A minibinder against an Atopobiaceae acylphosphatase

The target is an acylphosphatase from Atopobiaceae. Its binding site consists mainly of a beta strand and the helix and loop that lead into it.

Target sequence: MFIRRRRGRANNAPEVPSEDTRRLHLRFVGQVQGVGFRWTASAVARRLALTGWIRNEEDGSVTAEIQGSGEHVGAFFSQMVEEYRRYPISYAIDEREDRAPVASEREFEVRY

Starting binder, 63 residues: GFKVEEITDEETIKLMLEKAKELYEKYKDKDLLIIVMSAGIGVMMIIQKEGDDVRYFVARFIQ

All structures and outcomes here come from prediction, and none has been measured.

In the starting design, the binder's second strand pairs with the backbone of target Ile89, Tyr91 and Ile93, while its first helix rests against target Val29, Ser90 and Tyr91. Each trial makes a mutation in the parent sequence, the best design so far, and is compared with it.

Trial 1 puts glutamine in place of Gly1, at the binder's N-terminus, where glycine has no lasting target contact. The design ranks far higher and becomes the parent sequence. Gln1 makes no steady contact either, but the binder shifts. The backbone partner of target Ile93 changes from binder Leu33 to Ile34, binder Leu33 moves onto target Asp94, and binder Leu32 reaches target Arg96. This new strand register may account for the gain, though the contacts do not show how glutamine brings it about.

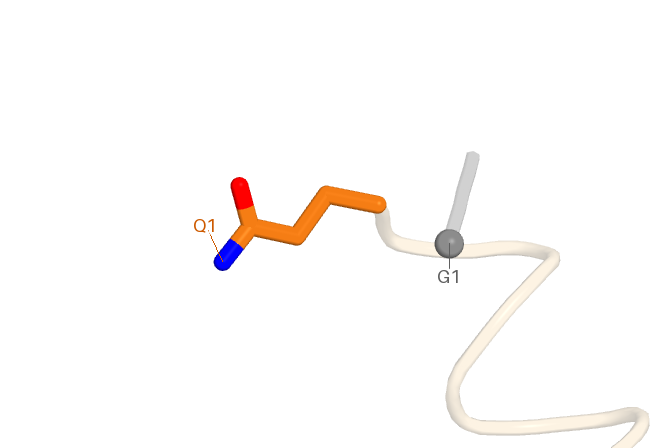
Glutamine (orange) in place of binder Gly1 (gray), with the old binder laid onto the new pose and no target residue (blue in other close-ups) near enough to draw. Here and below, any dashes link polar atoms that lie close in one sampled model; the text counts only contacts that most of the models share.

Trial 2 puts tyrosine in place of Lys30, a binder loop residue that forms salt bridges with target Asp94 and Glu95 and lies near the like charge of target Arg27. The design ranks far lower. It has no reliable placement on the target, so the cause is uncertain, but a bulky, rigid ring may fit poorly against this charged patch.

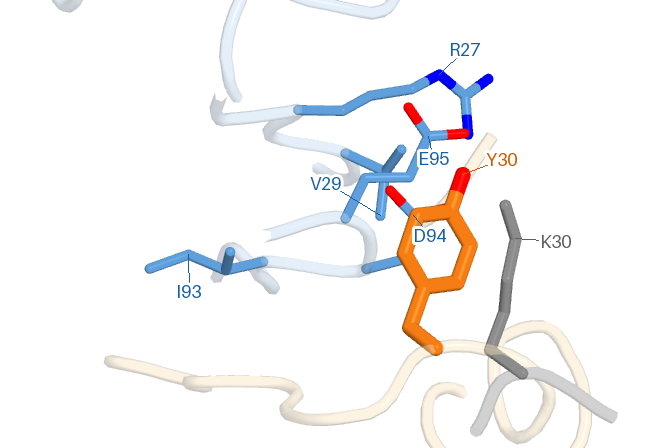
Tyrosine in place of binder Lys30, laid onto the parent pose, with target Arg27, Asp94 and Glu95.

Trial 3 tests leucine in place of Gly40, which sits in the binder's second strand and grazes the target loop from Arg85 to Pro88. The modelled interaction gets much weaker, and no dependable binding arrangement emerges. There is probably too little room for a large side chain beside this loop.

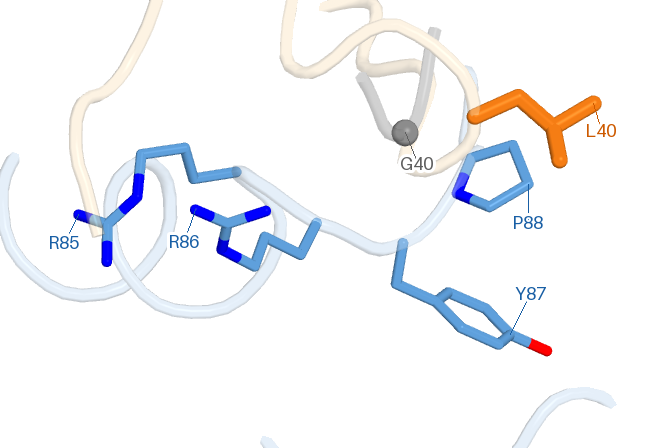
Leucine in place of binder Gly40, laid onto the parent pose, with target Arg85 to Pro88.

Trial 4 places glutamate in place of Tyr27, whose ring extends from the binder's first helix to target Val29. The variant ranks far lower and cannot be positioned with any certainty. A charged carboxylate is likely a poor substitute for an aromatic surface against a nonpolar valine.

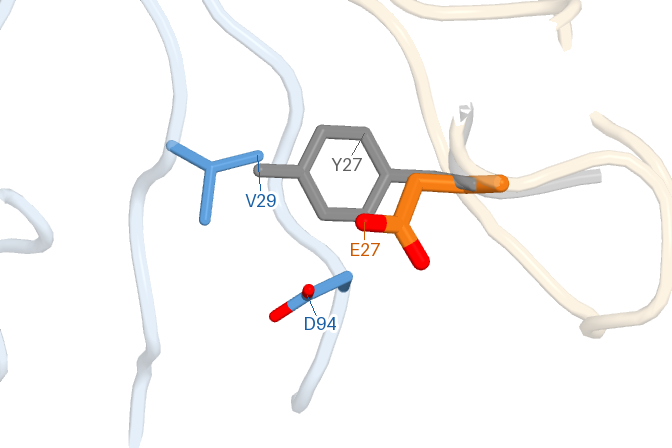
Glutamate in place of binder Tyr27, with target Val29 and Asp94.

Trial 5, in the same binder helix, has glycine in place of Leu23, which lies against target Ser90 and Tyr91. The modelled interaction becomes far weaker, leaving the pose unresolved. Glycine removes the hydrophobic side chain and tends to destabilize helices, and either effect could contribute.

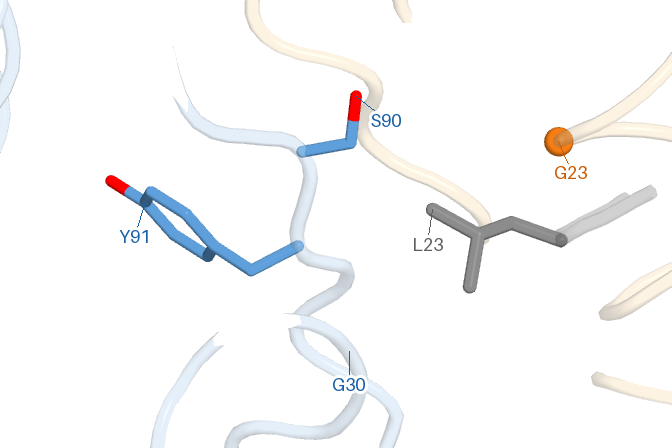
Glycine in place of binder Leu23, with target Gly30, Ser90 and Tyr91.

Trial 6 puts isoleucine in place of Leu33, a residue of the binder's pairing strand that touches target Asp94. The design ranks lower. Ile33 takes over the backbone hydrogen bond to target Ile93 from binder Ile34, and binder Ile35 replaces Val36 as the partner of target Tyr91. The strand has slipped back to its starting register, which suggests that leucine's particular shape helps hold the newer one.

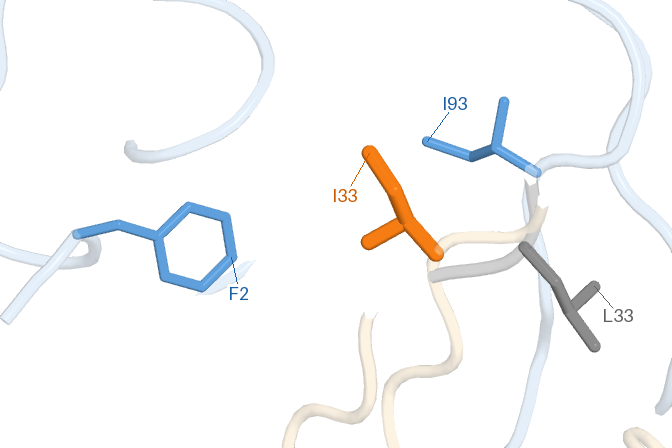
Isoleucine in place of binder Leu33, with the old binder laid onto the new pose beside target Phe2 and Ile93.

Trial 7 tries valine in place of Leu33, again changing the binder side chain next to target Asp94. This variant ranks far lower, with no trustworthy pose. Valine branches close to the backbone, as isoleucine does, and is also smaller, so it may reproduce leucine's packing even less well.

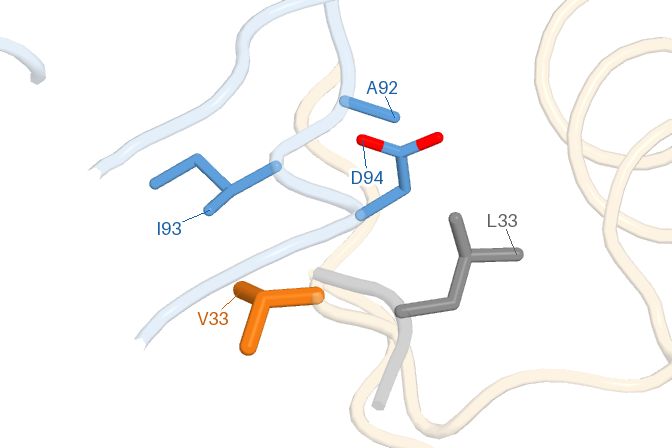
Valine in place of binder Leu33, laid onto the parent pose, with target Ala92, Ile93 and Asp94.

Trial 8 uses tyrosine in place of binder Leu33, at the same contact with target Asp94. The modelled interaction gets much weaker, and the binder's placement is uncertain. Since a larger residue, a smaller one and an isomer all fall short, the position appears to depend on shape more than on hydrophobicity alone.

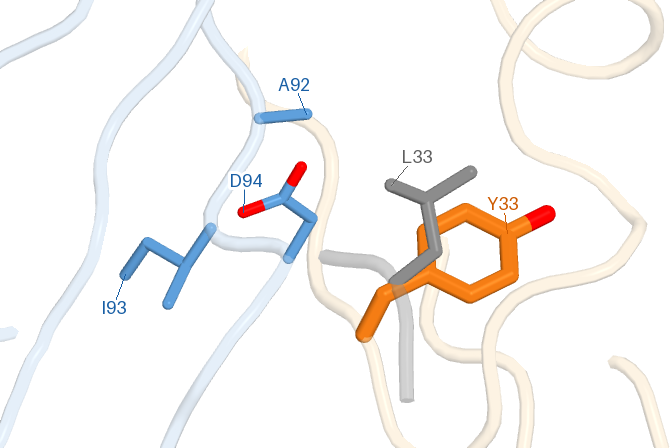
Tyrosine in place of binder Leu33, with target Ala92, Ile93 and Asp94.

Trial 9 puts tryptophan in place of Ile35, a binder strand residue in only light contact with target Tyr91 and Ala92. The design ranks far lower. Tryptophan does press against both, but binder Lys30 loses its salt bridge to target Glu95, and binder Ser38 loses its hydrogen bond and packing with target Tyr84. The large ring may gain local contact at the expense of the fit along the strand.

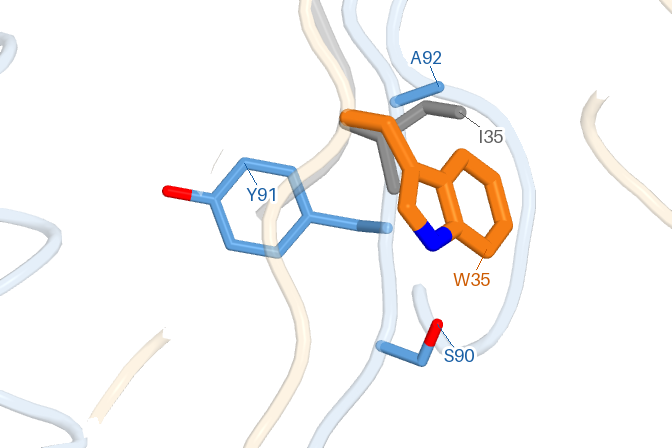
Tryptophan in place of binder Ile35, with target Ser90, Tyr91 and Ala92.

Trial 10 tests threonine in place of Ser38, further along that binder strand. Serine touches target Tyr84, hydrogen bonds to the backbone of target Tyr84 and Tyr87, and pairs its own backbone with target Ile89. The modelled interaction gets much stronger, and Thr38 joins Gln1 in the parent sequence. Threonine keeps the backbone pairing and nestles against target Pro88 and Ile89. Its extra methyl group and its preference for strands plausibly outweigh the lost serine hydrogen bonds.

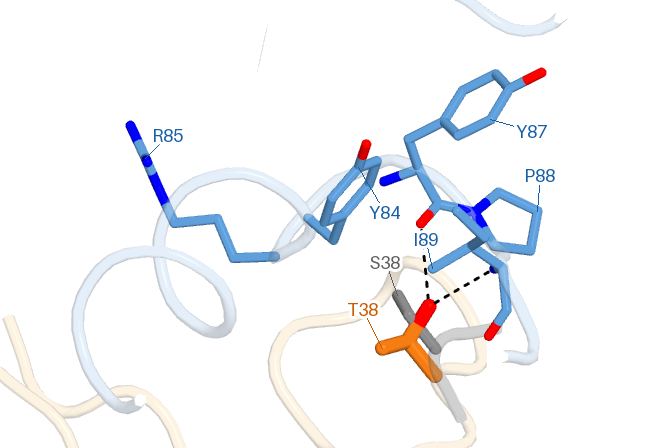
Threonine in place of binder Ser38, with target Tyr84, Tyr87, Pro88 and Ile89.

Trial 11 has lysine in place of Arg55, a residue in the binder's fourth strand with no persistent target contact. The ranking is about the same, and the parent sequence keeps arginine. Lysine also stays out of the interface, as seems reasonable for an exchange that preserves the charge.

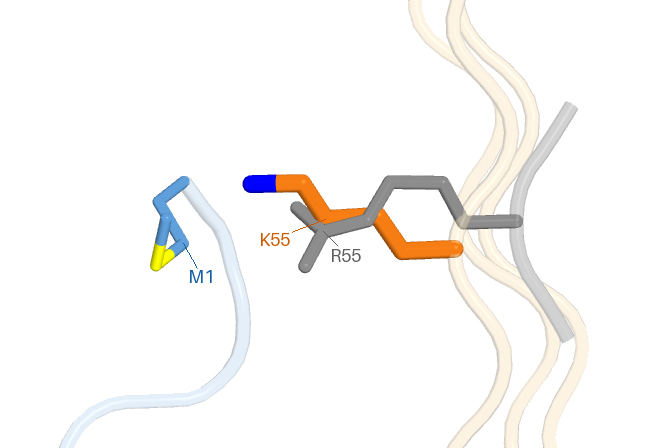
Lysine in place of binder Arg55, with target Met1.

Trial 12 puts alanine in place of Lys30, the binder loop residue that bridges to target Asp94 and Glu95 near target Arg27. The modelled interaction is essentially unchanged, and the mutation is not carried forward. Alanine still touches target Asp94, but both the salt bridges and the nearby like charge pairing are gone. Lost attraction and relieved repulsion may roughly cancel, which would point to bulk as the trouble with tyrosine here.

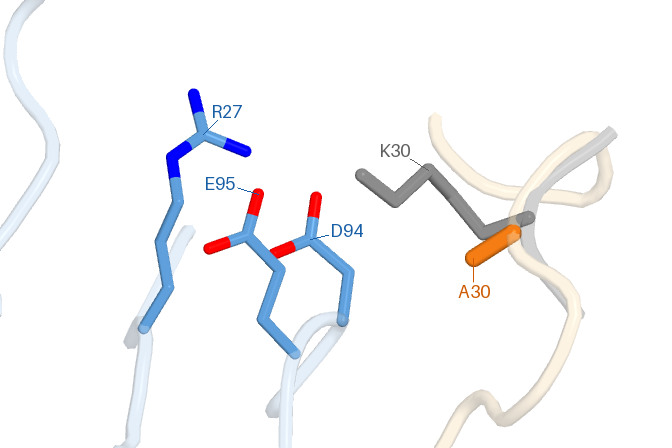
Alanine in place of binder Lys30, with target Arg27, Asp94 and Glu95.

Trial 13 tries tyrosine in place of Leu32, which lies early in the binder's pairing strand against target Glu95 and Arg96. The design ranks about level with the parent sequence, so leucine stays. Tyrosine contacts target Ile93 and Arg96, while binder Glu50 loses its salt bridge to that arginine. The position seems to have room for a ring, whose packing may offset the loss.

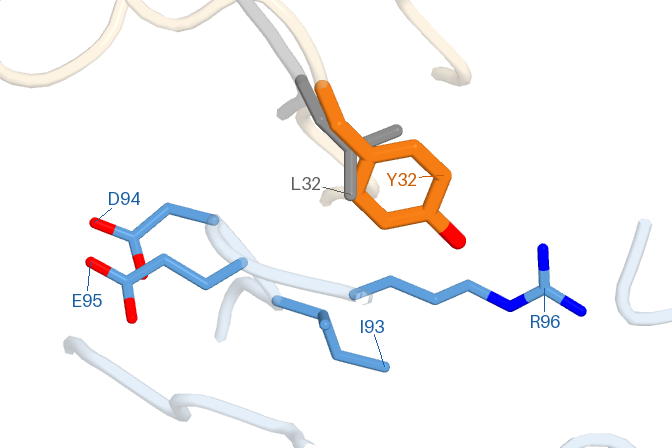
Tyrosine in place of binder Leu32, with target Ile93 to Arg96.

Trial 14 puts lysine in place of Glu50, the residue in the binder's third strand that forms the salt bridge with target Arg96. The design ranks far lower. Lys50 has no stable target contact, and the pairing strand returns to its starting register, with binder Leu33 bonded to target Ile93. The previous trial loses the same salt bridge without a clear cost, so repulsion from the arginine is a likelier cause than the missing bridge alone.

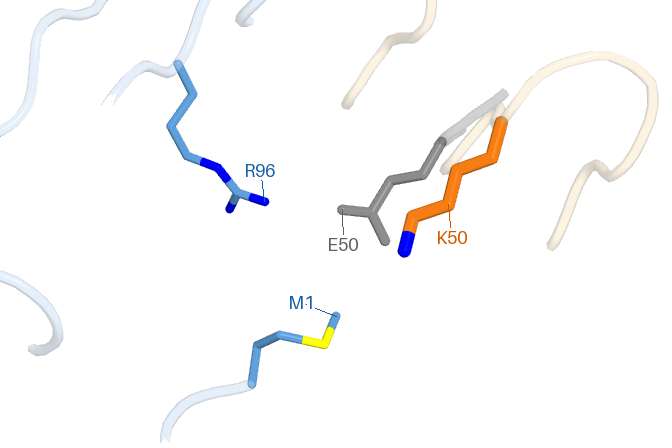
Lysine in place of binder Glu50, with target Met1 and Arg96.

Trial 15 tests methionine in place of Phe61, which leans on target Arg85 from the binder's fourth strand. The ranking holds about steady, and the parent sequence retains phenylalanine. Methionine makes the same contact, and binder Thr38 gains a hydrogen bond to the backbone of target Tyr84. A flexible nonpolar side chain apparently serves as well as a ring here.

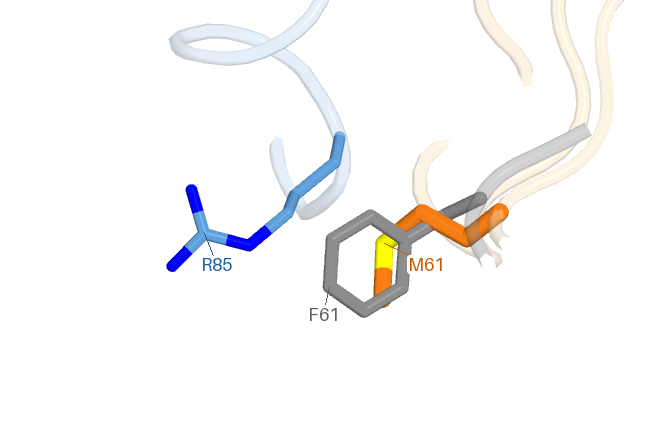
Methionine in place of binder Phe61, with target Arg85.

Trial 16 has aspartate in place of Gly42, a binder loop residue whose backbone hydrogen bonds to that of target Arg85. The modelled interaction gets stronger, and Asp42 enters the parent sequence. Aspartate loses that bond and only brushes the arginine. Elsewhere, binder Phe2 moves from target Glu82 to Ser78, binder Phe61 reaches target Val81, and target Ser90 trades contact with binder Leu23 for binder Met37. The gain may come from this repacking or from a loose attraction to the arginine, since Asp42 forms no salt bridge.

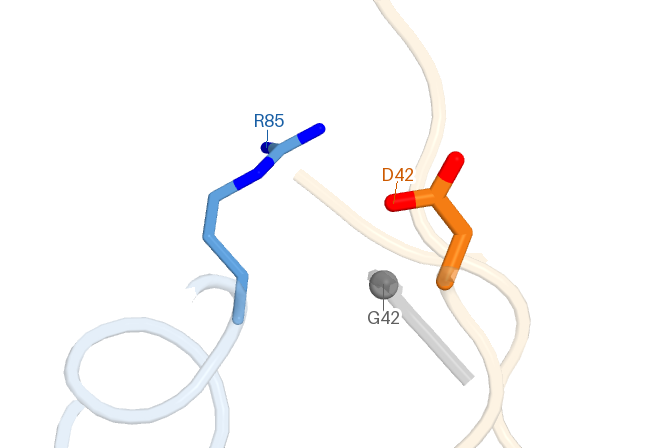
Aspartate in place of binder Gly42, with target Arg85.

Trial 17 puts phenylalanine in place of Met37, a binder strand residue resting on target Ser90. The design ranks lower, and methionine stays. The ring keeps that contact, binder Asp42 gains a salt bridge to target Arg85, and packing is added at target Val81 and Tyr84, but the backbone of binder Ile62 loses its hydrogen bond to target Arg85. The stiffer side chain may disturb the fit nearby, although the contacts do not clearly explain the drop.

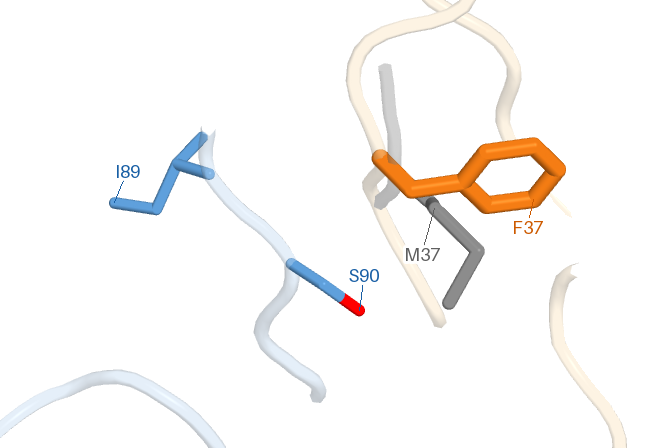
Phenylalanine in place of binder Met37, with target Ile89 and Ser90.

The best design overall is the one from trial 16, which carries Gln1, Thr38 and Asp42. It ranks far higher than the starting design, and its interface is predicted with confidence.

Final binder: QFKVEEITDEETIKLMLEKAKELYEKYKDKDLLIIVMTAGIDVMMIIQKEGDDVRYFVARFIQ

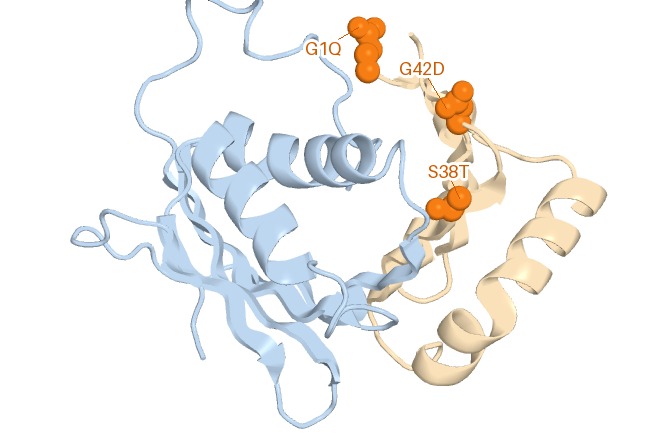
The whole final complex, with the target pale blue, the binder pale orange and the side chains that differ from the start as orange spheres.

Against this target, the predictions favor a binder strand paired in a particular register, with binder Ile34, Val36 and Thr38 bonded to the backbone of target Ile93, Tyr91 and Ile89, respectively. That register first appears with binder Gln1, whose backbone bonds to target Glu82 in the final design. Along the binder strand, the preferred side chains among those tried are leucine at 33, isoleucine at 35, methionine at 37 and threonine at 38, with glycine at 40 and aspartate in the following loop at 42.

Around the strand, the predictions favor large side chains with nonpolar surface at binder positions 23 and 27, covering target Val29 and Tyr91, and glutamate at binder position 50, facing target Arg96. There is more freedom elsewhere in the binder, where alanine at 30, tyrosine at 32, lysine at 55 and methionine at 61 each make little difference. The binder changes that the predictions argue against are added bulk at 30, 35, 37 or 40, a different shape at 33, glycine at 23, glutamate at 27 and a positive charge at 50.